# A nanobody against a formamidopyrimidine-DNA glycosylase domain protein

The target is a formamidopyrimidine-DNA glycosylase catalytic domain-containing protein from Bdellovibrionota.

Target sequence: MKTVIIVSKCSRIIKLNSTEDWFEFHFKGVCAGEALRKVRLKGRKDFNIRLGEEYLMFVSLISCAGGVFTGEILKLKALAECWDRS

Starting nanobody, numbered sequentially along the chain: QVQLQESGGGLVQPGGSLRLSCAASGSITDNYFMGWYRQAPGKQREPVAISLLYGQTRYAEPVKGRFTISRDNAQNKVYLQMNSLKPEDTAVYYCWLFDPVLERNSWGQGTQVTVSS

Structure prediction before any mutation:
């Protein structure tokens, strides 16, 4: 299982089922030699991901084709929490 | 174990500029944030600028447009260019490194910046 670290802002939420949604993030990067245009990640609803907020995410790869990384969020943290620890 | 060493602080007049440097050494992983916090007398330490992954940066609102963070990944160094300095920028500036895998913060000992006429 390959885990990738991604920091990005949530740009779209797409309903999936009672416990999970799809979340899209704008992302510039490379996966398996392809330039990425977006990241589409499955995640639990109880992660409480909000549109327009930034997250540090640990993601497993499902597929990487056509400039789209598709994966699953394993864990996350709001980016603001990473740099305010005082 | 990560060691951080700051340099470049000093006394400067309002409107002046300073450039801070920080070098990281020790057990550094492949993915980390580096950046700067500051602490003024009698105040809590606050974030200033952060260099994230993949060239991404973030700034605290009071310093946007005046401060620029940059990074040399080959040497594990981060820099803070501070322009148009104001008396309220007076603080001890701390270099900061965050390992997102271990969720561990590392701090430098700080360098004093004093902006005074």
């Amino acid at each position: 299982m390959k885990t990738v670290i991604i920091v990005s802002k949530c740009s779209r939420i797409i309903k999936l089922n009672s416990t999970e949604d799809w979340f899209e993030f704008h992302f510039k990067g490379v996966c398996a030699g392809e330039a990425l245009r977006k990241v589409r990640l499955k995640g639990r609803k109880d992660f409480n991901i909000r549109l327009g907020e930034e997250y540090l995410m640990f993601v497993s790869l499902i597929s990487c084709a056509g400039g789209v990384f598709t994966g699953e969020i394993l864990k996350l943290k709001a980016l603001a929490e990473c740099w305010d620890r005082s | 174990q990560v060691q951080l060493q700051e340099s470049g602080g000093g006394l400067v007049q309002p409107g002046g500029s300073l450039r801070l440097s920080c070098a990281a050494s020790g057990s550094i992983t492949d993915n980390y944030f580096m950046g700067w916090y500051r602490q003024a007398p009698g105040k809590q330490r606050e974030p200033v600028a952060i260099s994230l992954l993949y060239g991404q940066t973030r700034y605290a609102e009071p310093v946007k447009g005046r401060f620029t963070i940059s990074r040399d990944n080959a040497q594990n160094k981060v820099y803070l260019q501070m322009n148009s300095l104001k008396p309220e920028d007076t603080a001890v500036y701390y270099c900061w490194l965050f390992d997102p895998v271990l969720e561990r913060n590392s701090w430098g000992q700080g360098t004093q910046v004093t902006v005074s006429s």

All structures and binding effects here are computed rather than measured, and may be mistaken.

## The target's C-terminal end and nearby strands

Q: What do Asp30Pro and Asn105Tyr do to binding?

A: They are predicted to enhance it. In CDR3, Asn105 only grazes target Cys82, whereas the larger tyrosine lies against Cys82 and Asp84. Position 30 makes no steady contact either way, so tyrosine is the likelier contributor, though it is not tested alone. This variant becomes the parent, the design that further mutations build on.

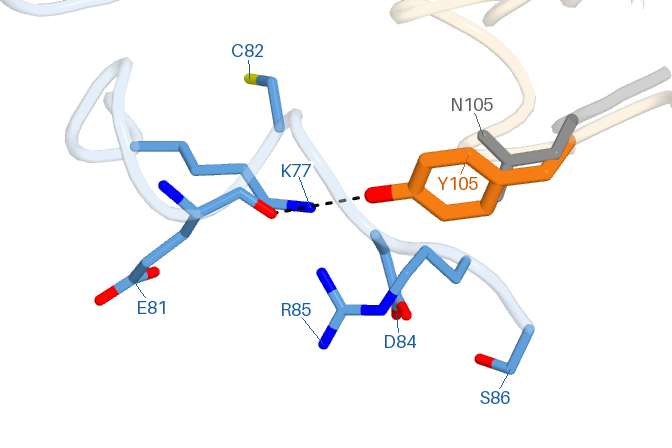
Asn105Tyr near target Cys82 and Asp84, with the old side chain gray, the new one orange and target residues blue. In every panel, a dashed line is a polar contact in that particular model; a bond that most other predictions lack is treated as absent in the text.

Q: Do Phe98Lys and Glu103Trp strengthen or weaken the complex?

A: They weaken it greatly in the prediction. Trp103 gains contact with target Leu56, Lys77, Glu81 and Cys82, but Lys98 nearly loses the hold phenylalanine has on Cys82. Binder Phe33 also leaves target Leu79, Cys82 and Trp83. A charge may be unwelcome amid this nonpolar packing.

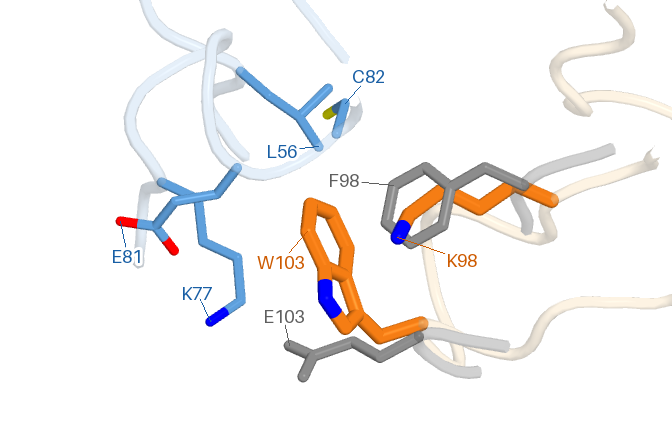
Phe98Lys and Glu103Trp with target Leu56, Lys77, Glu81 and Cys82.

Q: Do Leu52Ile and Phe98Gly make a better binder?

A: No, a far worse one is predicted, with no reliable pose to inspect. In the parent, Leu52 meets target Trp83 and Phe98 meets Cys82. Glycine may leave a cavity, and isoleucine's branching may fit poorly.

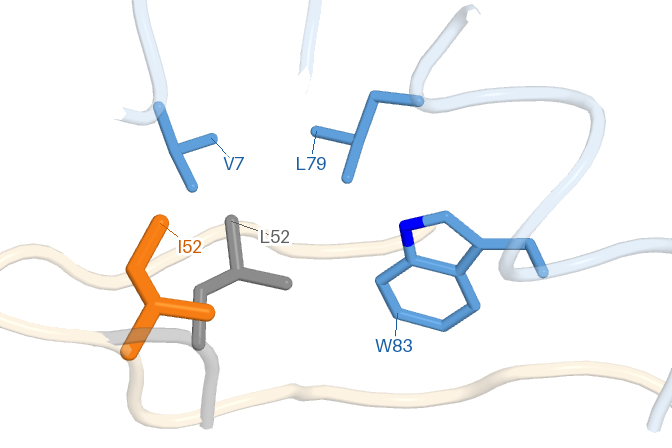
Leu52Ile near target Val7, Leu79 and Trp83.

Q: Is the parent improved by Asn31Phe and Pro100Met?

A: It appears not; predicted binding worsens sharply, and the nanobody cannot be placed with confidence. Asn31 normally rests on target Ile5, and Pro100 on Leu56. Both replacements are bulkier, so crowding is possible, but no contacts confirm it.

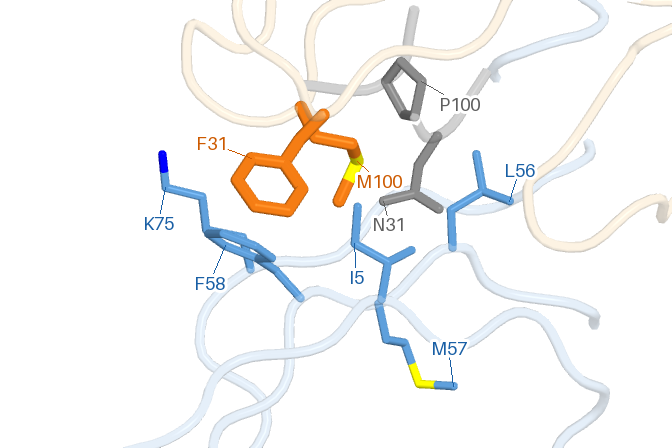
Asn31Phe and Pro100Met near target Ile5, Leu56 and Phe58.

Q: What's the likely effect of Leu52Phe and Tyr105Asp?

A: Likely a loss in binding. Asp105 trades target Cys82 and Asp84 for a salt bridge with Arg85, while Phe52 meets Leu79 instead of Trp83. The pose shifts, and binder Phe33 and Trp96 also release target Trp83. The new ion pair apparently cannot repay the lost packing.

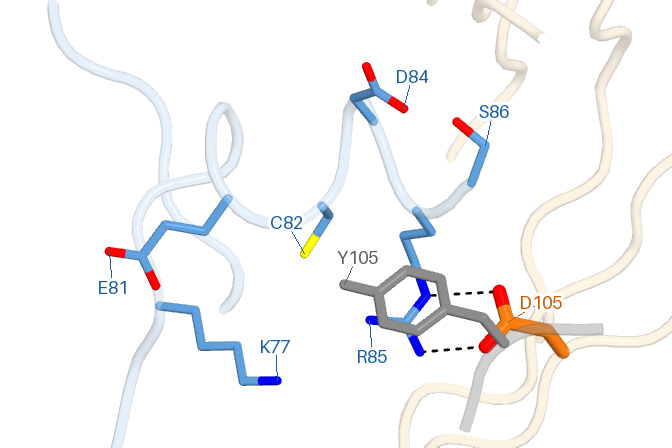
Tyr105Asp near target Cys82, Asp84 and Arg85.

## The edge at target Ile5 and Val7, and the CDR3 flank

Q: What happens to binding with Tyr54Arg and Gln56Leu?

A: The model has it impaired. In CDR2, Arg54 keeps tyrosine's hydrogen bond to the backbone of target Ile5 and adds contact with Phe27. Leu56, like glutamine, only brushes target Val7. These local contacts do not explain the loss, though binder Phe33 and Leu52 both slip off target Trp83.

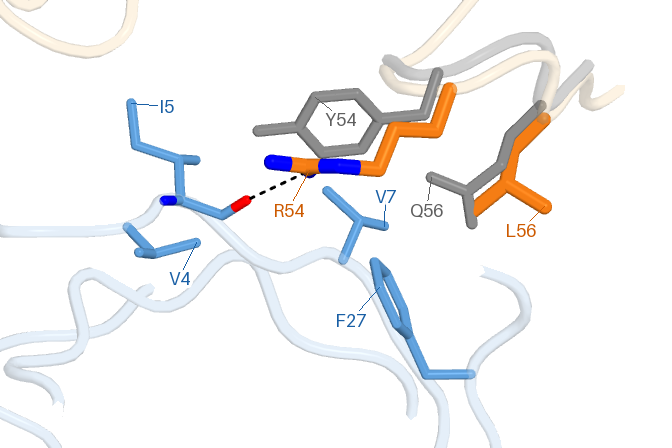
Tyr54Arg and Gln56Leu beside target Ile5, Val7 and Phe27.

Q: Is the complex stronger or weaker with Thr29Ser and Tyr105Gln?

A: Weaker, as modelled. Position 29 has no lasting contact before or after. Gln105 merely skims target Asp84 and Ser86, giving up tyrosine's broad contact with Cys82 and Asp84, which probably accounts for the decline.

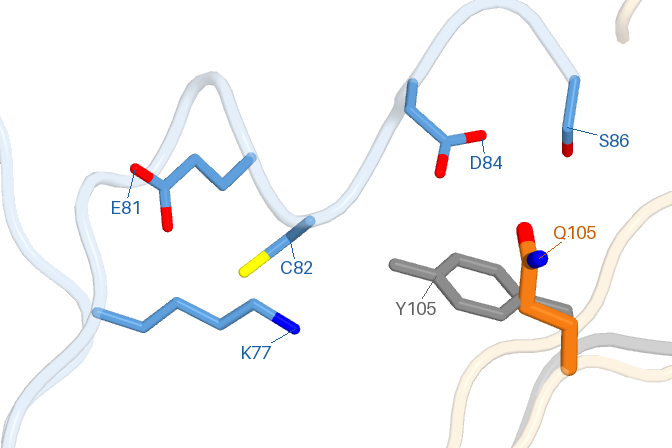
Tyr105Gln near target Cys82, Asp84 and Ser86.

Q: Do Leu53His and Tyr105Phe give a better binder?

A: No, the prediction is much worse and yields no trustworthy pose. Histidine puts a polar ring where Leu53 meets the nonpolar target Ile5 and Val7, and phenylalanine removes the hydroxyl near Cys82 and Asp84. Either could be responsible.

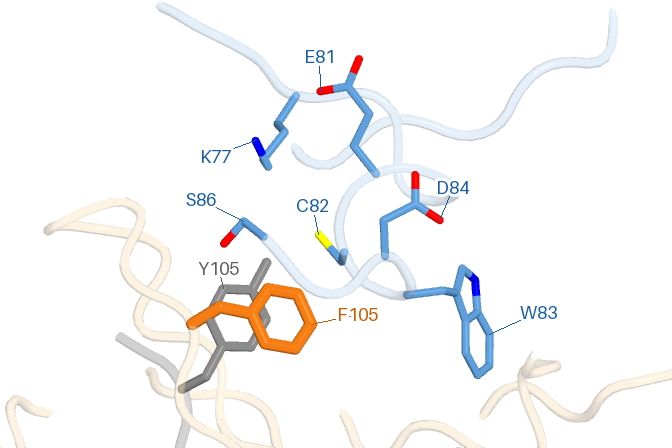
Tyr105Phe near target Cys82, Trp83 and Asp84.

Q: Is the nanobody improved by Gln56Ile and Phe98Val?

A: It appears not; computed binding falls steeply and the pose becomes uncertain. Gln56 has only a faint contact with target Val7 to lose, so suspicion falls on valine, which may be too small to replace Phe98 against target Cys82.

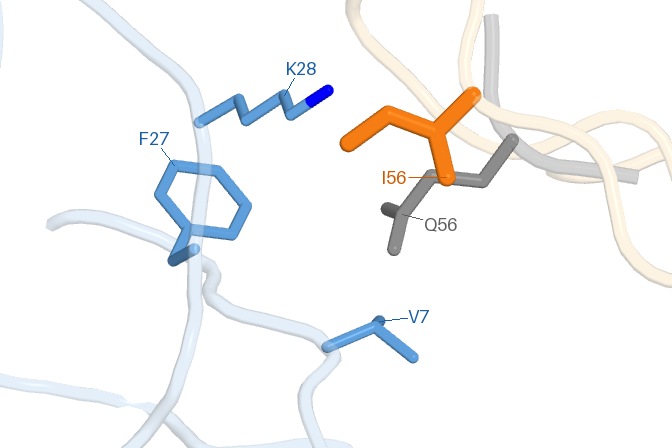
Gln56Ile near target Val7, Phe27 and Lys28.

## The nonpolar face from target Leu56 to Trp83

Q: What should we expect from Leu52Phe and Pro100Val?

A: Likely a large loss in binding. Val100 keeps proline's contact with target Leu56 and adds Ile5. Phe52, however, leaves target Trp83 for Val7 and Leu79, and binder Phe33 and Trp96 lose Trp83 too. The earlier Leu52Phe variant does likewise, suggesting that the ring disrupts this cluster.

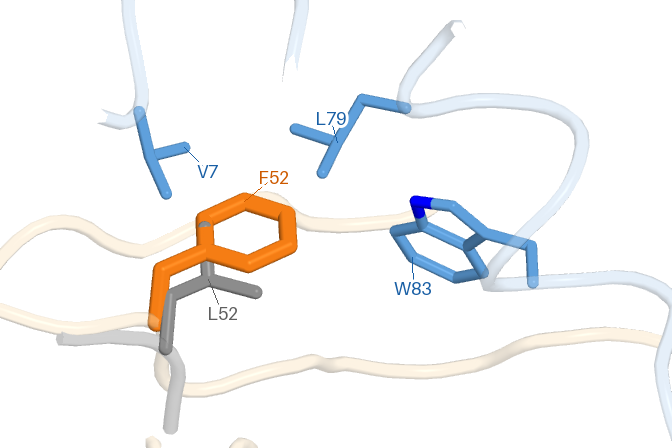
Leu52Phe among target Val7, Leu79 and Trp83.

Q: What do Ile50Met and Pro100Val do to binding?

A: They enhance it in the model, and this variant becomes the parent. Val100 again spans target Ile5 and Leu56, while flexible Met50 preserves isoleucine's contact with Trp83. Binder Phe33 exchanges target Trp83 for Leu56, and binder Gln56 gains a hydrogen bond to the backbone of target Val7. Valine is evidently acceptable, which points to Phe52 as the previous variant's problem.

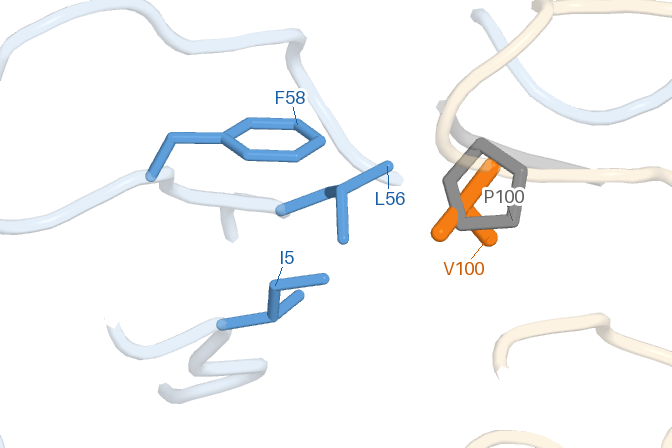
Pro100Val with target Ile5, Leu56 and Phe58.

Q: Do Val100Pro and Tyr105Gln strengthen or weaken the complex?

A: They are expected to weaken it. Proline retains target Leu56 but gives up Ile5. In this parent, Tyr105 also hydrogen bonds to the backbone of target Cys82, whereas glutamine holds nothing steadily. Both changes remove contacts, so both may contribute.

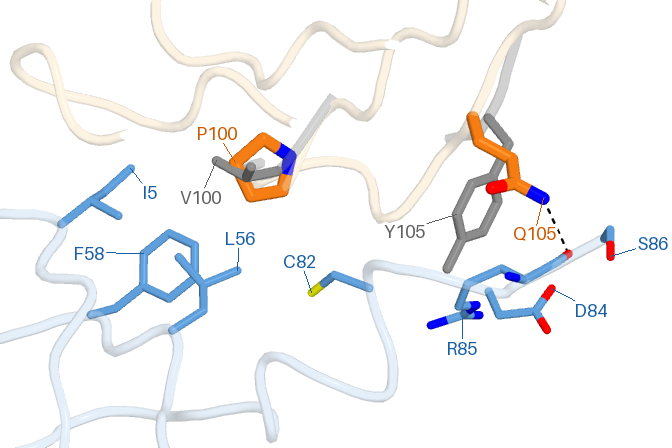
Val100Pro and Tyr105Gln with target Ile5, Leu56, Cys82 and Asp84.

Q: Do Leu53Val and Gln56Leu make the parent a better binder?

A: No, a much poorer one by prediction. The shorter Val53 hardly reaches target Ile5 and Val7. Binder Leu56 rests against target Val7, but its side chain cannot supply glutamine's hydrogen bond. This strand seems to reward both nonpolar reach and a polar partner for its backbone.

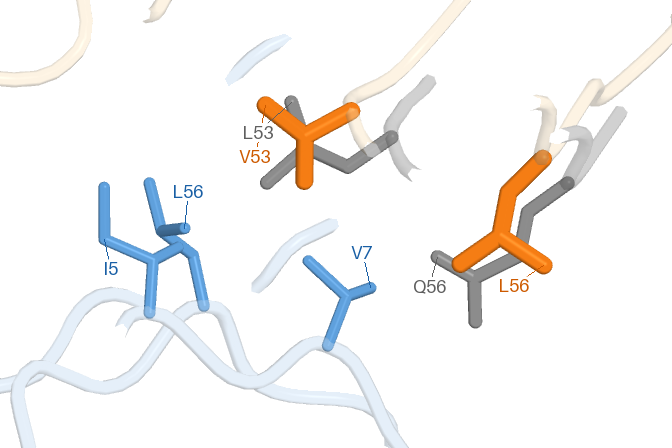
Leu53Val and Gln56Leu beside target Ile5, Val7 and Leu56.

## Target Cys82 and the polar rim

Q: Is the parent improved by Phe98Leu and Tyr105Arg?

A: It appears so in the prediction, and both mutations pass into the new parent. Leu98 maintains phenylalanine's contact with target Cys82. Arg105 keeps the hydrogen bond to the Cys82 backbone and adds a salt bridge with target Asp84, plausibly outweighing repulsion from nearby Lys77. Binder Phe33 also regains target Trp83. Neither mutation is tested alone.

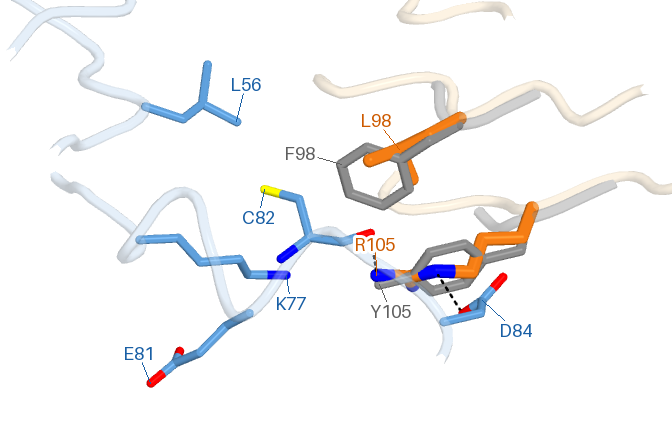
Phe98Leu and Tyr105Arg with target Lys77, Cys82 and Asp84.

Q: What's the likely effect of Phe33Ser and Leu98Val?

A: Likely a severe loss in binding. In CDR1, Phe33 touches target Val7, Leu56, Leu79, Cys82 and Trp83; serine only grazes Cys82. Val98 still meets Cys82, but the pose shifts and binder Asn31 and Leu53 leave target Ile5. Losing the central ring probably hollows out the interface.

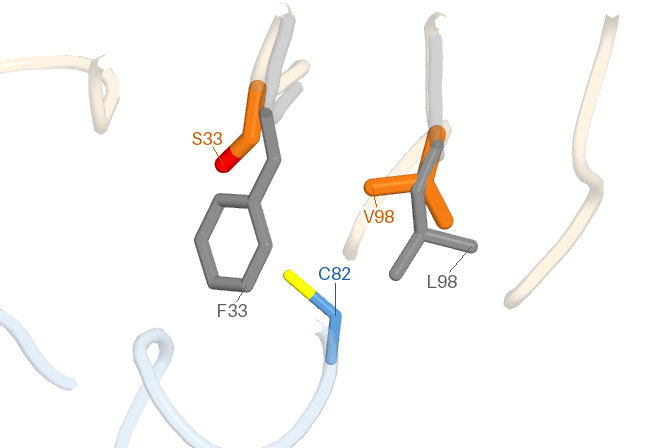
Phe33Ser and Leu98Val near target Cys82, with the old binder laid onto the new pose.

Q: How do Gln56Arg and Glu103Met affect binding?

A: They are predicted to impair it badly. Arg56 preserves the hydrogen bond to the backbone of target Val7. Met103 touches target Lys77 but cannot form glutamate's salt bridge, a plausible cost so near the binder's positive Arg105. Binder Phe33 and Leu52 also lose target Trp83.

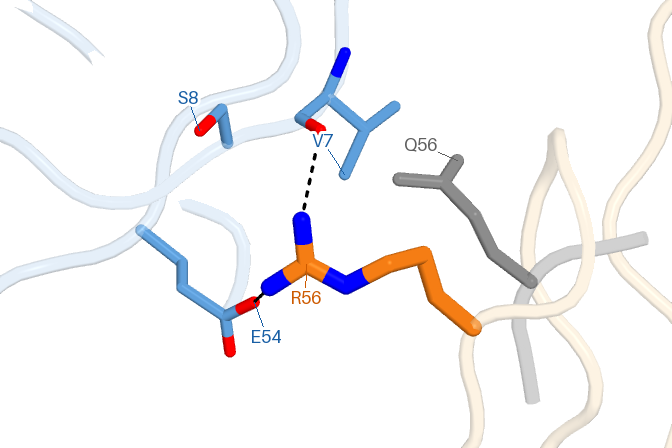
Gln56Arg near target Val7, Ser8 and Glu54.

Q: Do Tyr54Gly and Arg105Ser strengthen or weaken the complex?

A: They weaken the modelled complex. Gly54 loses the hydrogen bond to the backbone of target Ile5. Ser105 only brushes target Ser86, apparently too short to replace arginine's bonds to Cys82 and Asp84. The parent stays.

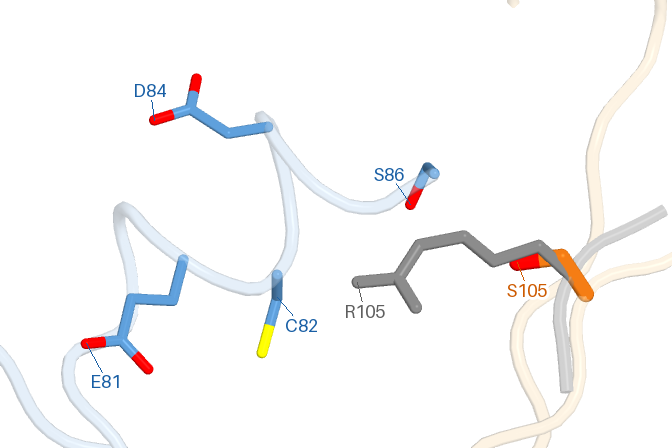
Arg105Ser near target Cys82, Asp84 and Ser86.

## What the target asks of a binder

The best design carries Asp30Pro, Ile50Met, Phe98Leu, Pro100Val and Asn105Arg. It is predicted to bind far better than the start, with moderate confidence in its interface.

Final sequence: QVQLQESGGGLVQPGGSLRLSCAASGSITPNYFMGWYRQAPGKQREPVAMSLLYGQTRYAEPVKGRFTISRDNAQNKVYLQMNSLKPEDTAVYYCWLLDVVLERRSWGQGTQVTVSS

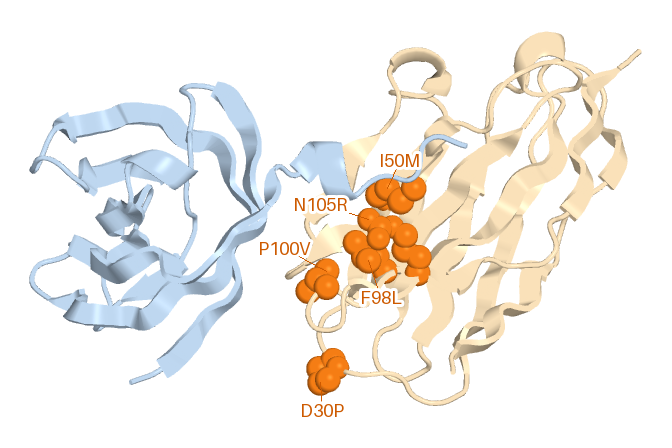
The final complex, with the target pale blue, the binder pale orange and side chains that differ from the start as orange spheres.

The predictions favor well-fitted nonpolar side chains over target Ile5, Val7, Leu56, Leu79, Cys82 and Trp83. The binder's Phe33 sits at the centre, with Met50, Leu52 and Trp96 against Trp83, Leu53 against Ile5, leucine or phenylalanine at 98 against Cys82, and Val100 against Leu56.

Around this core they favor specific polar partners. Binder Tyr54 and Gln56 bond to the backbone of target Ile5 and Val7, while binder Arg58 and Glu103 pair with target Glu54 and Lys77. Position 105 suits a long hydrogen-bond donor that reaches Cys82 and Asp84, such as tyrosine or arginine; glutamine does not hold there.

Because the mutations come in pairs, individual blame remains an inference. Still, the predictions argue against shrinking binder positions 33 or 53, placing a small or charged residue at 98, putting a ring at 52, or removing the acid at 103.